Editing a nanobody against an FHA domain-containing protein from Planctomycetota

Target sequence: MIRITLLENDREVPREFPADVVTVGRSSENALEIKESSISRLHCEIAFVGGKAMLINHAKTNGTLVNGKLVGEAMLKAGDEILIGRVKLRFDGASEGAVPPAVGKGGAGGSGTRKKALHRRRRD

Starting nanobody (VHH): QVQLVESGGGLVQAGGSLRLSCAASGFTSPATLMYWYRQAPGKEREWVAAIFRLLGITEYADSVKGRFTISRDNAKNTVYLQMNSLKPEDTAVYYCYVVHGGEYWGQGTQVTVSA

The two are predicted to dock like this:
Amino acid sequence: MIRITLLENDREVPREFPADVVTVGRSSENALEIKESSISRLHCEIAFVGGKAMLINHAKTNGTLVNGKLVGEAMLKAGDEILIGRVKLRFDGASEGAVPPAVGKGGAGGSGTRKKALHRRRRD
Amino acid sequence: QVQLVESGGGLVQAGGSLRLSCAASGFTSPATLMYWYRQAPGKEREWVAAIFRLLGITEYADSVKGRFTISRDNAKNTVYLQMNSLKPEDTAVYYCYVVHGGEYWGQGTQVTVSA
């Protein structure tokens, strides 16, 4: 369970992700999709593995700041502030019971992608 | 685009060893974090190990700690999982996973550990 709050102007929007890995970005393929032009399609990755929370920057132009510092990788603590483009997030913590990153179920994936087509087959 | 290909799976007796490889191609820059997962029959896919490029950190699930070692060869853009002292409980399909311009899974390699 990874917990992240989006810090909007006058509201906090808490989100919970029952996942080991949360991708964050403008693209709808991210676990945390943020429709904001100042962030990359895949901006950063937050992982909870081995009892540690880690942020990995994937943005090529705007970068990722953790508590005001530009990072490539950072260990996160509950309460840490994350700035991506104009969007501010707070890392609220992580705990056990996460599920793996989403996979295109029913397919080997072969070359490593194709989430949507496999999901439709399972609804029958 | 990124492609991941696992290899090195097979049938082995309990107490034996295997070395898995995950060859990555289509990277425009070295991946910073690569993961091994596994899925046993009738179970959810579970995290096994991770290796961080910049910090040099390796992390392991409690169930494999001390028996499995993750490593990488940056020149070959390949991640390895050395599996020692294998148990029947380690029987699973083993997958590598990476975030690099998107999320990518390999097709998996079967590991079967007989009693």

The site is a strand surface of the target with its neighbouring loops. It mixes hydrophobic side chains (V21, A47, V49, M54, I56) with charged ones (D20, E45, K52, E73). All three of the nanobody's CDRs reach it, and framework residues also meet the target's proline-containing stretch from P100 to V103. Numbering runs sequentially along each chain, without an antibody numbering scheme.

All structures and changes in binding here come from computation, with nothing measured. Each candidate is compared with the parent, meaning the best design so far, and edits are always to the nanobody.

1. Y97->H changes a CDR3 tyrosine that rests against target V21 and P101. The candidate ranks far lower, and no reliable bound arrangement emerges. Histidine is smaller and more polar, so it probably covers these nonpolar residues less well.

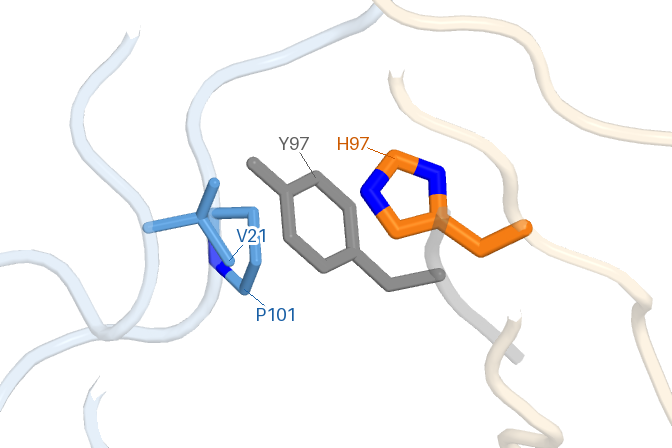
Y97->H beside target V21 and P101, with the old side chain in gray, the new one in orange and target residues in blue. Only one of the repeated predictions is pictured each time, with dashes for its possible hydrogen bonds; the discussion ignores those that don't recur across predictions.

2. E59->I replaces a CDR2 glutamate that lies against target K52 and forms a salt bridge with it. Computed binding goes up. The isoleucine keeps contact with K52 and adds target M54. An exposed salt bridge often contributes little, and covering methionine and the lysine's carbon chain may be worth more. This candidate becomes the parent.

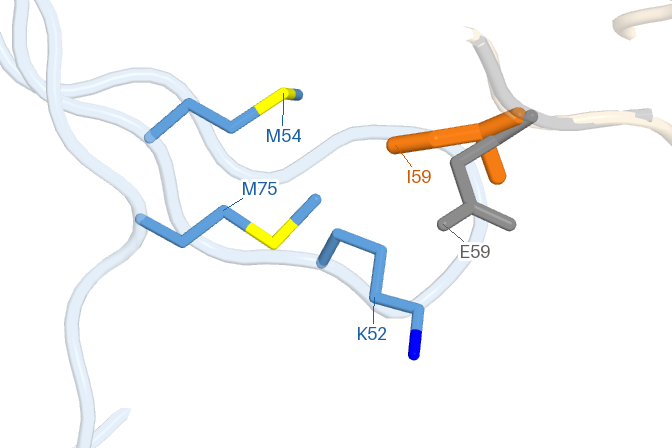
E59->I with target K52, M54 and M75.

3. E103->R reverses a charge in CDR3. The glutamate meets target T23 and K115 in the starting model, but has no consistent partner in this parent. The result ranks far worse. The nanobody moves on the target, and the arginine only grazes T23. Repulsion from the target's lysine- and arginine-rich tail is one possible cause.

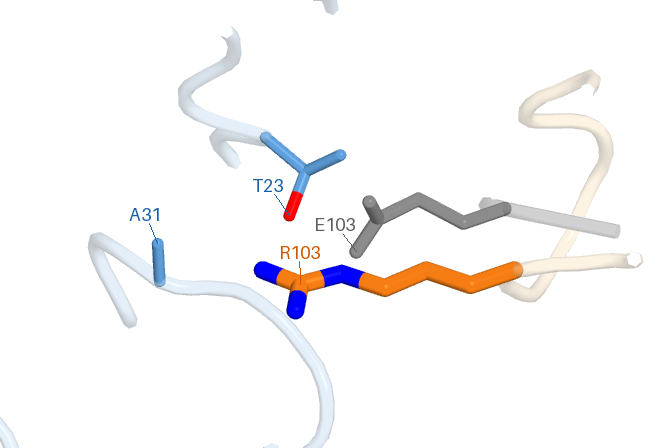
E103->R with target T23 and A31.

4. R53->M alters a CDR2 residue whose backbone hydrogen bonds to target E73. Computed binding goes down. The methionine has no lasting contact, although nanobody I59 picks up target G50. Since the lost bond comes from the backbone, the arginine may help indirectly, by shaping the loop or offering positive charge near E73.

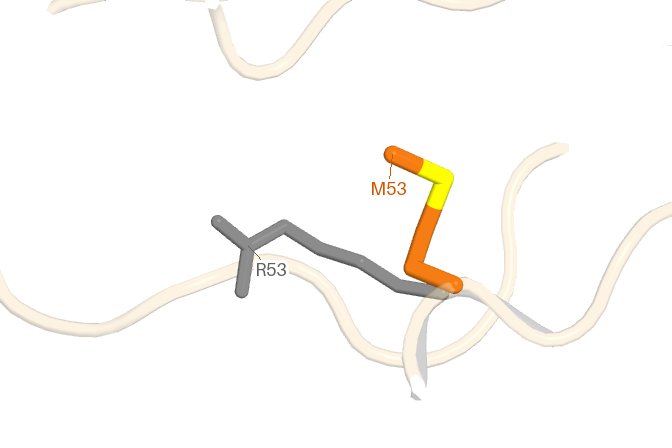
Close-up of R53->M.

5. F52->R and E103->S come together. The CDR2 phenylalanine lies against target M54, E73 and M75, while the glutamate has no regular partner. This candidate ranks lower. R52 forms a salt bridge with target E73 and S103 brushes target T23, but the nanobody shifts and its L54 and L55 lose their backbone bonds to E73. The new charge pair may not repay those bonds and the lost methionine contacts, though the two edits cannot be separated.

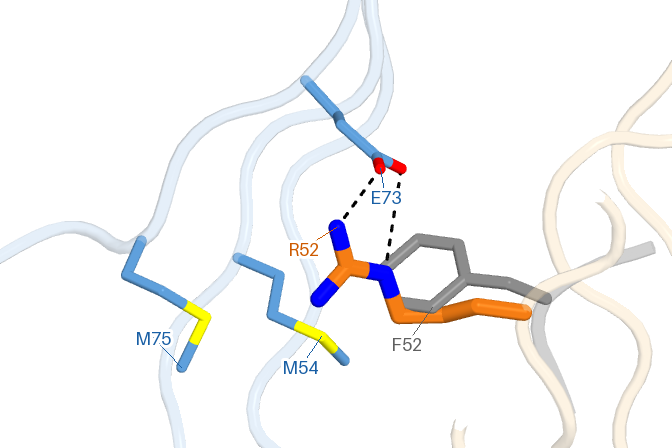
F52->R with target M54, E73 and M75.

6. T32->Y enlarges a CDR1 residue that lightly touches target I56 and E73, and I59->Q puts a polar group at the position contacting target K52 and M54. Computed binding drops sharply. In an altered orientation, Y32 lies against I56, while Q59 keeps K52 and loses M54. That fits a preference for a hydrophobic residue at 59, but the bulky tyrosine could also be responsible.

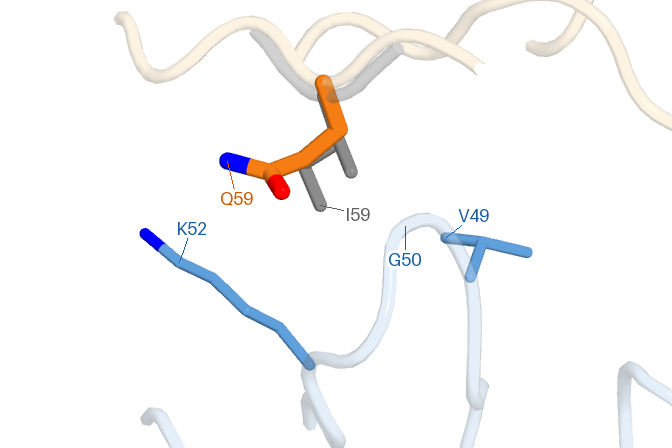
I59->Q with target V49, G50 and K52.

7. R53->H changes the residue with a backbone bond to target E73, and E103->D shortens the glutamate that lacks a fixed partner. The pair ranks far worse, with no dependable model of the complex. Keeping a negative charge at 103 is not enough in this combination, and either edit could account for the loss.

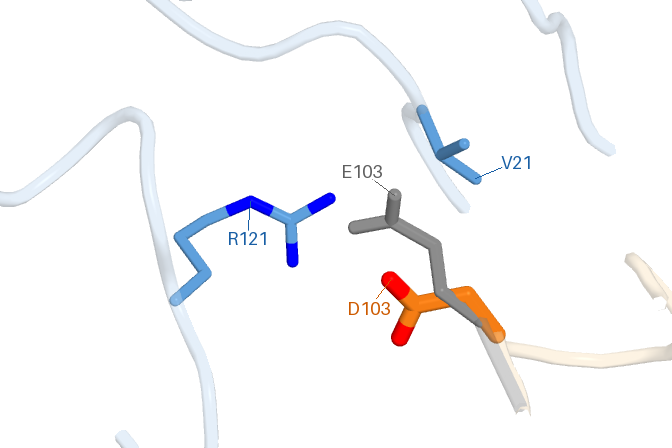
E103->D with target V21 and R121.

8. G101->W puts the largest side chain on a CDR3 glycine that just reaches target L42. Computed binding falls steeply. W101 makes a backbone hydrogen bond to target R114, and nanobody I59 and Q107 gain target G50 and G110. These additions do not explain the loss, though the ring might disturb the loop's shape.

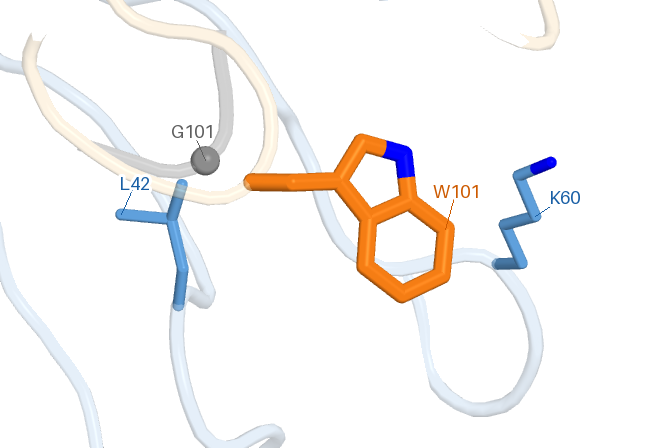
G101->W with target L42 and K60.

9. Y35->R replaces a CDR1 tyrosine that, in this parent, lightly contacts target A47 and V49. The candidate ranks much lower, even though the arginine forms a salt bridge with target E45. Placing a charge among small hydrophobic residues probably costs more than the pairing returns.

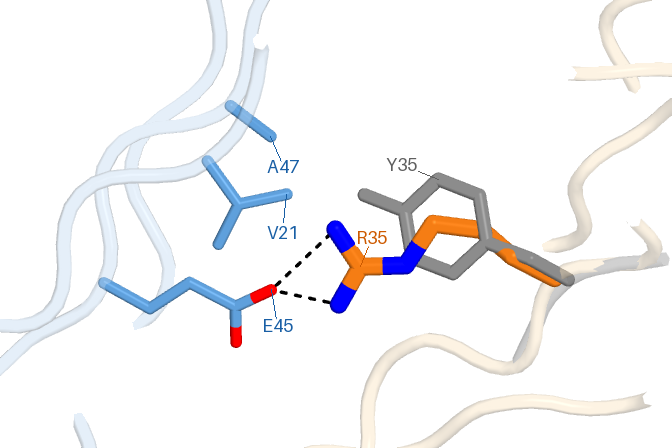
Y35->R with target V21, E45 and A47.

10. S29->P changes a CDR1 serine with no persistent target contact, and Y97->S removes a ring that now only skims target V21. Computed binding goes down a long way. The nanobody repositions, and neither new residue holds a contact. Losing the tyrosine's bulk is a plausible cause, in line with candidate 1, but proline may also constrain CDR1.

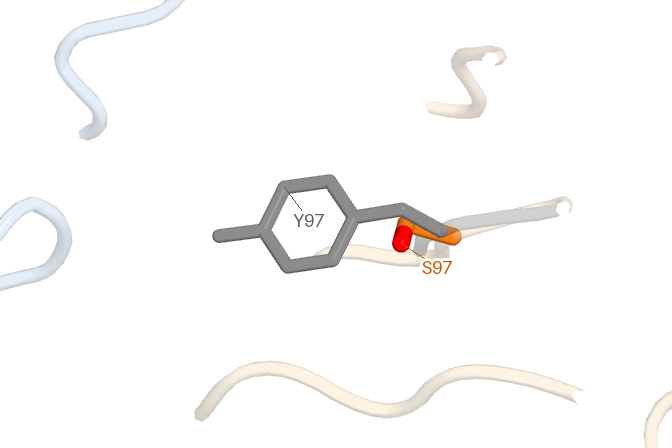
Close-up of Y97->S.

11. L55->F enlarges a CDR2 leucine that touches target E73 and bonds to it through the backbone, while Y97->I replaces the ring near target V21. Together they rank worse. Neither new residue keeps a contact, and as the nanobody shifts, its L33 loses target I56 and its I59 gains target V49. Both replacements are hydrophobic, so shape probably matters at one or both positions.

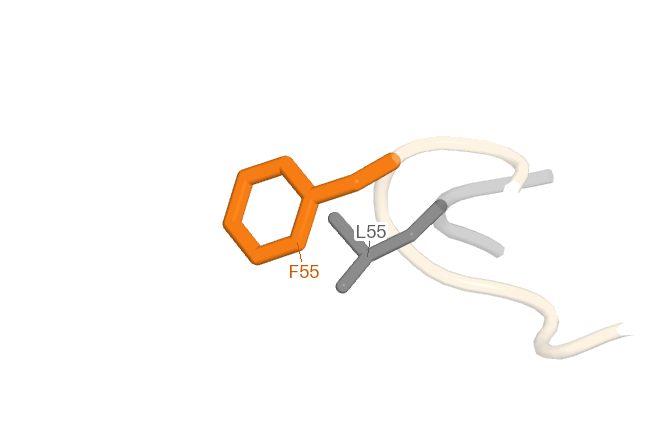
Close-up of L55->F.

12. A31->Y changes a CDR1 alanine with no stable contact, and F52->N removes the ring lying against target M54, E73 and M75. Computed binding declines. Y31 finds no partner, and N52 hydrogen bonds to E73. The complex rearranges, with nanobody I59 gaining target V49 and nanobody L54 losing its backbone bond to E73. As in candidate 5, a polar residue at 52 appears a poor substitute for the ring, although again a second edit is present.

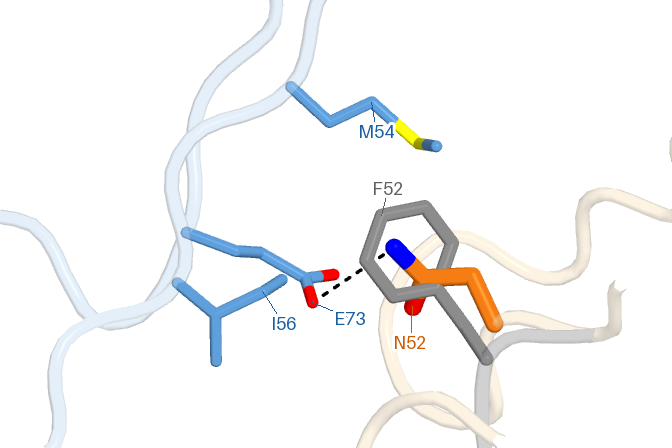
F52->N with target M54, I56 and E73.

13. Y97->W tries a larger aromatic at the position next to target V21. It ranks lower. The tryptophan makes only slight contact with target A102, and the nanobody settles differently, bringing its V99 against target I56. With both histidine and tryptophan losing as single edits, tyrosine's particular size and shape seem to suit this spot.

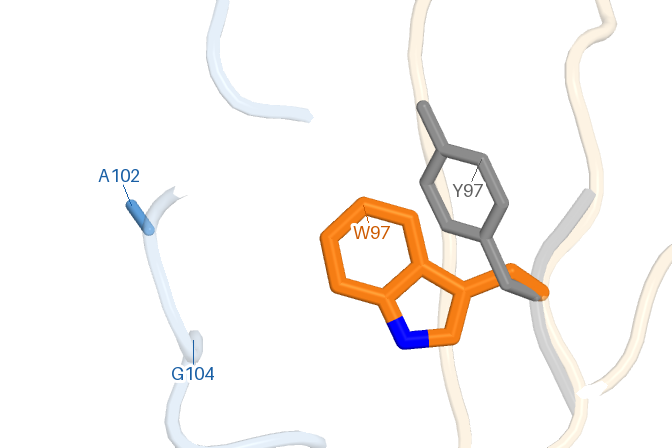
Y97->W with target A102 and G104.

14. G101->A adds just a methyl group to the glycine at the edge of target L42. Computed binding goes down heavily, despite a new backbone hydrogen bond to target E45. The contacts offer no explanation, but such a large effect from a small edit suggests a change in the loop's preferred conformation.

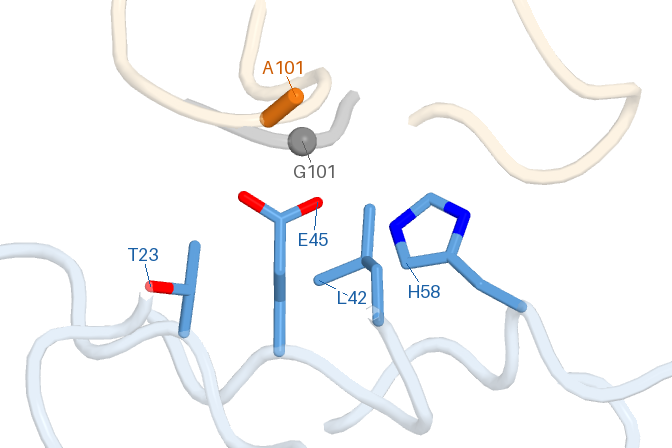
G101->A with target T23, L42, E45 and H58.

15. H100->Y and G101->D change adjacent CDR3 residues that lightly touch target H58 and L42, respectively. This candidate ranks higher. Y100 gains a backbone hydrogen bond to H58, while D101 remains in slight contact with L42. Glycine is therefore not essential here. Aspartate may suit the turn better than alanine or tryptophan, or the tyrosine may offset its cost. Both edits carry into the new parent.

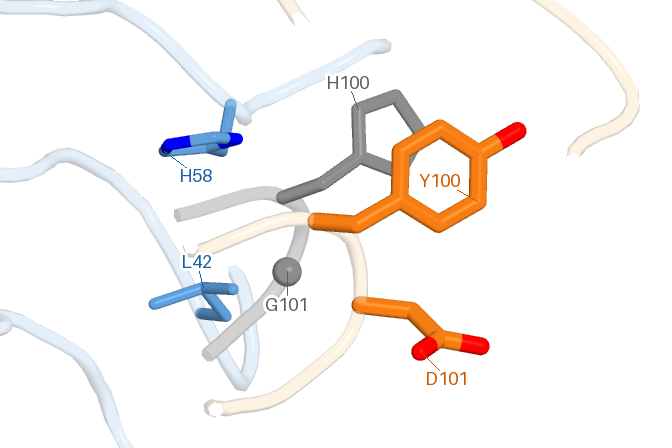
H100->Y and G101->D with target L42 and H58.

16. A31->S changes the CDR1 alanine that has no steady partner, and L33->A trims a leucine resting on target I56. Computed binding goes up substantially. A33 still contacts I56, and S31 lightly touches target I56, N57 and E73. The nanobody resettles: its F52 trades target E73 and M75 for V49, and its I59 lets go of target M54. Nanobody L54 gains target G72, and R53 forms a backbone bond to E73 that the immediate parent lacks. The smaller residue at 33 may let CDR1 and CDR2 seat better, although its share cannot be separated from the serine's. Both edits are kept.

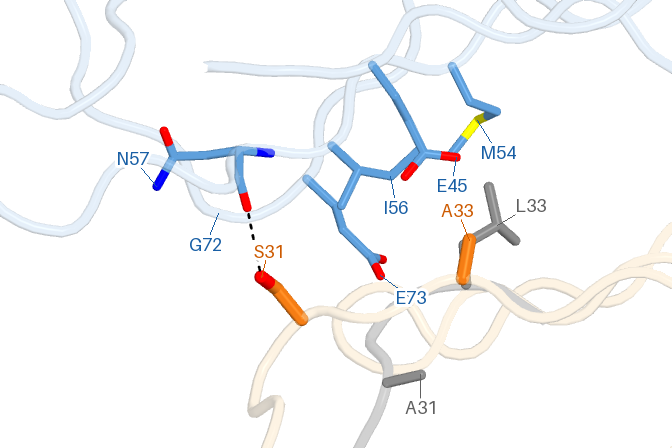
L33->A and A31->S with target E45, M54, I56, N57, G72 and E73.

Candidate 16 is the best overall, carrying A31->S, L33->A, E59->I, H100->Y and G101->D. It ranks far above the start, and its interface is predicted with confidence.

Final sequence: QVQLVESGGGLVQAGGSLRLSCAASGFTSPSTAMYWYRQAPGKEREWVAAIFRLLGITIYADSVKGRFTISRDNAKNTVYLQMNSLKPEDTAVYYCYVVYDGEYWGQGTQVTVSA

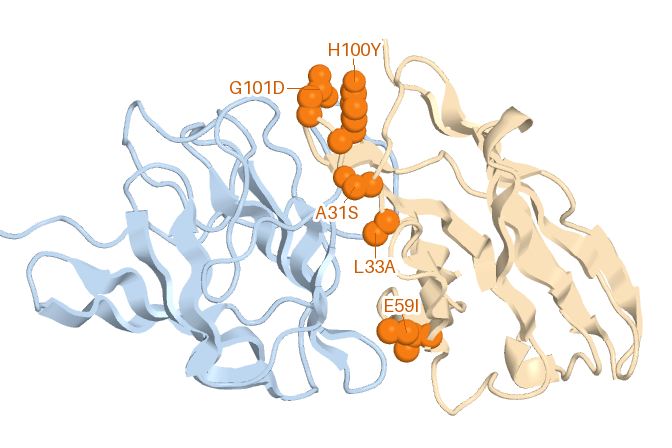
The final complex, with the target in pale blue, the nanobody in pale orange and side chains that differ from the start as orange spheres.

For this target, the predictions favor aromatic and hydrophobic side chains over the strand surface. Nanobody Y35 covers target V21 and A47 while hydrogen bonding to E45, and Y97 spans target V21 and P101. Nanobody F52 covers target V49, M54 and I56, with I59 against target V49, G50 and K52. In CDR1, they favor small residues near target I56, with S31 and A33 supported as a pair.

The polar anchors in the final model are backbone bonds from nanobody residues 53 to 55 to target E73, and a salt bridge from nanobody E103 to target R114. In CDR3, Y100 and D101 are favored together, next to V99, which contacts target T23, L42, E45 and H58. Nanobody framework residues Y37, R45 and W105 hold the target's P100 to V103 stretch, and W47 covers target V49 and G50, though no edit tests these or V99.

The predictions argue against trading the rings at nanobody positions 35 and 52 for polar or charged groups, even when these gain a salt bridge or hydrogen bond. They also disfavor replacing Y97 or R53, putting arginine at 103, and using alanine or tryptophan at 101.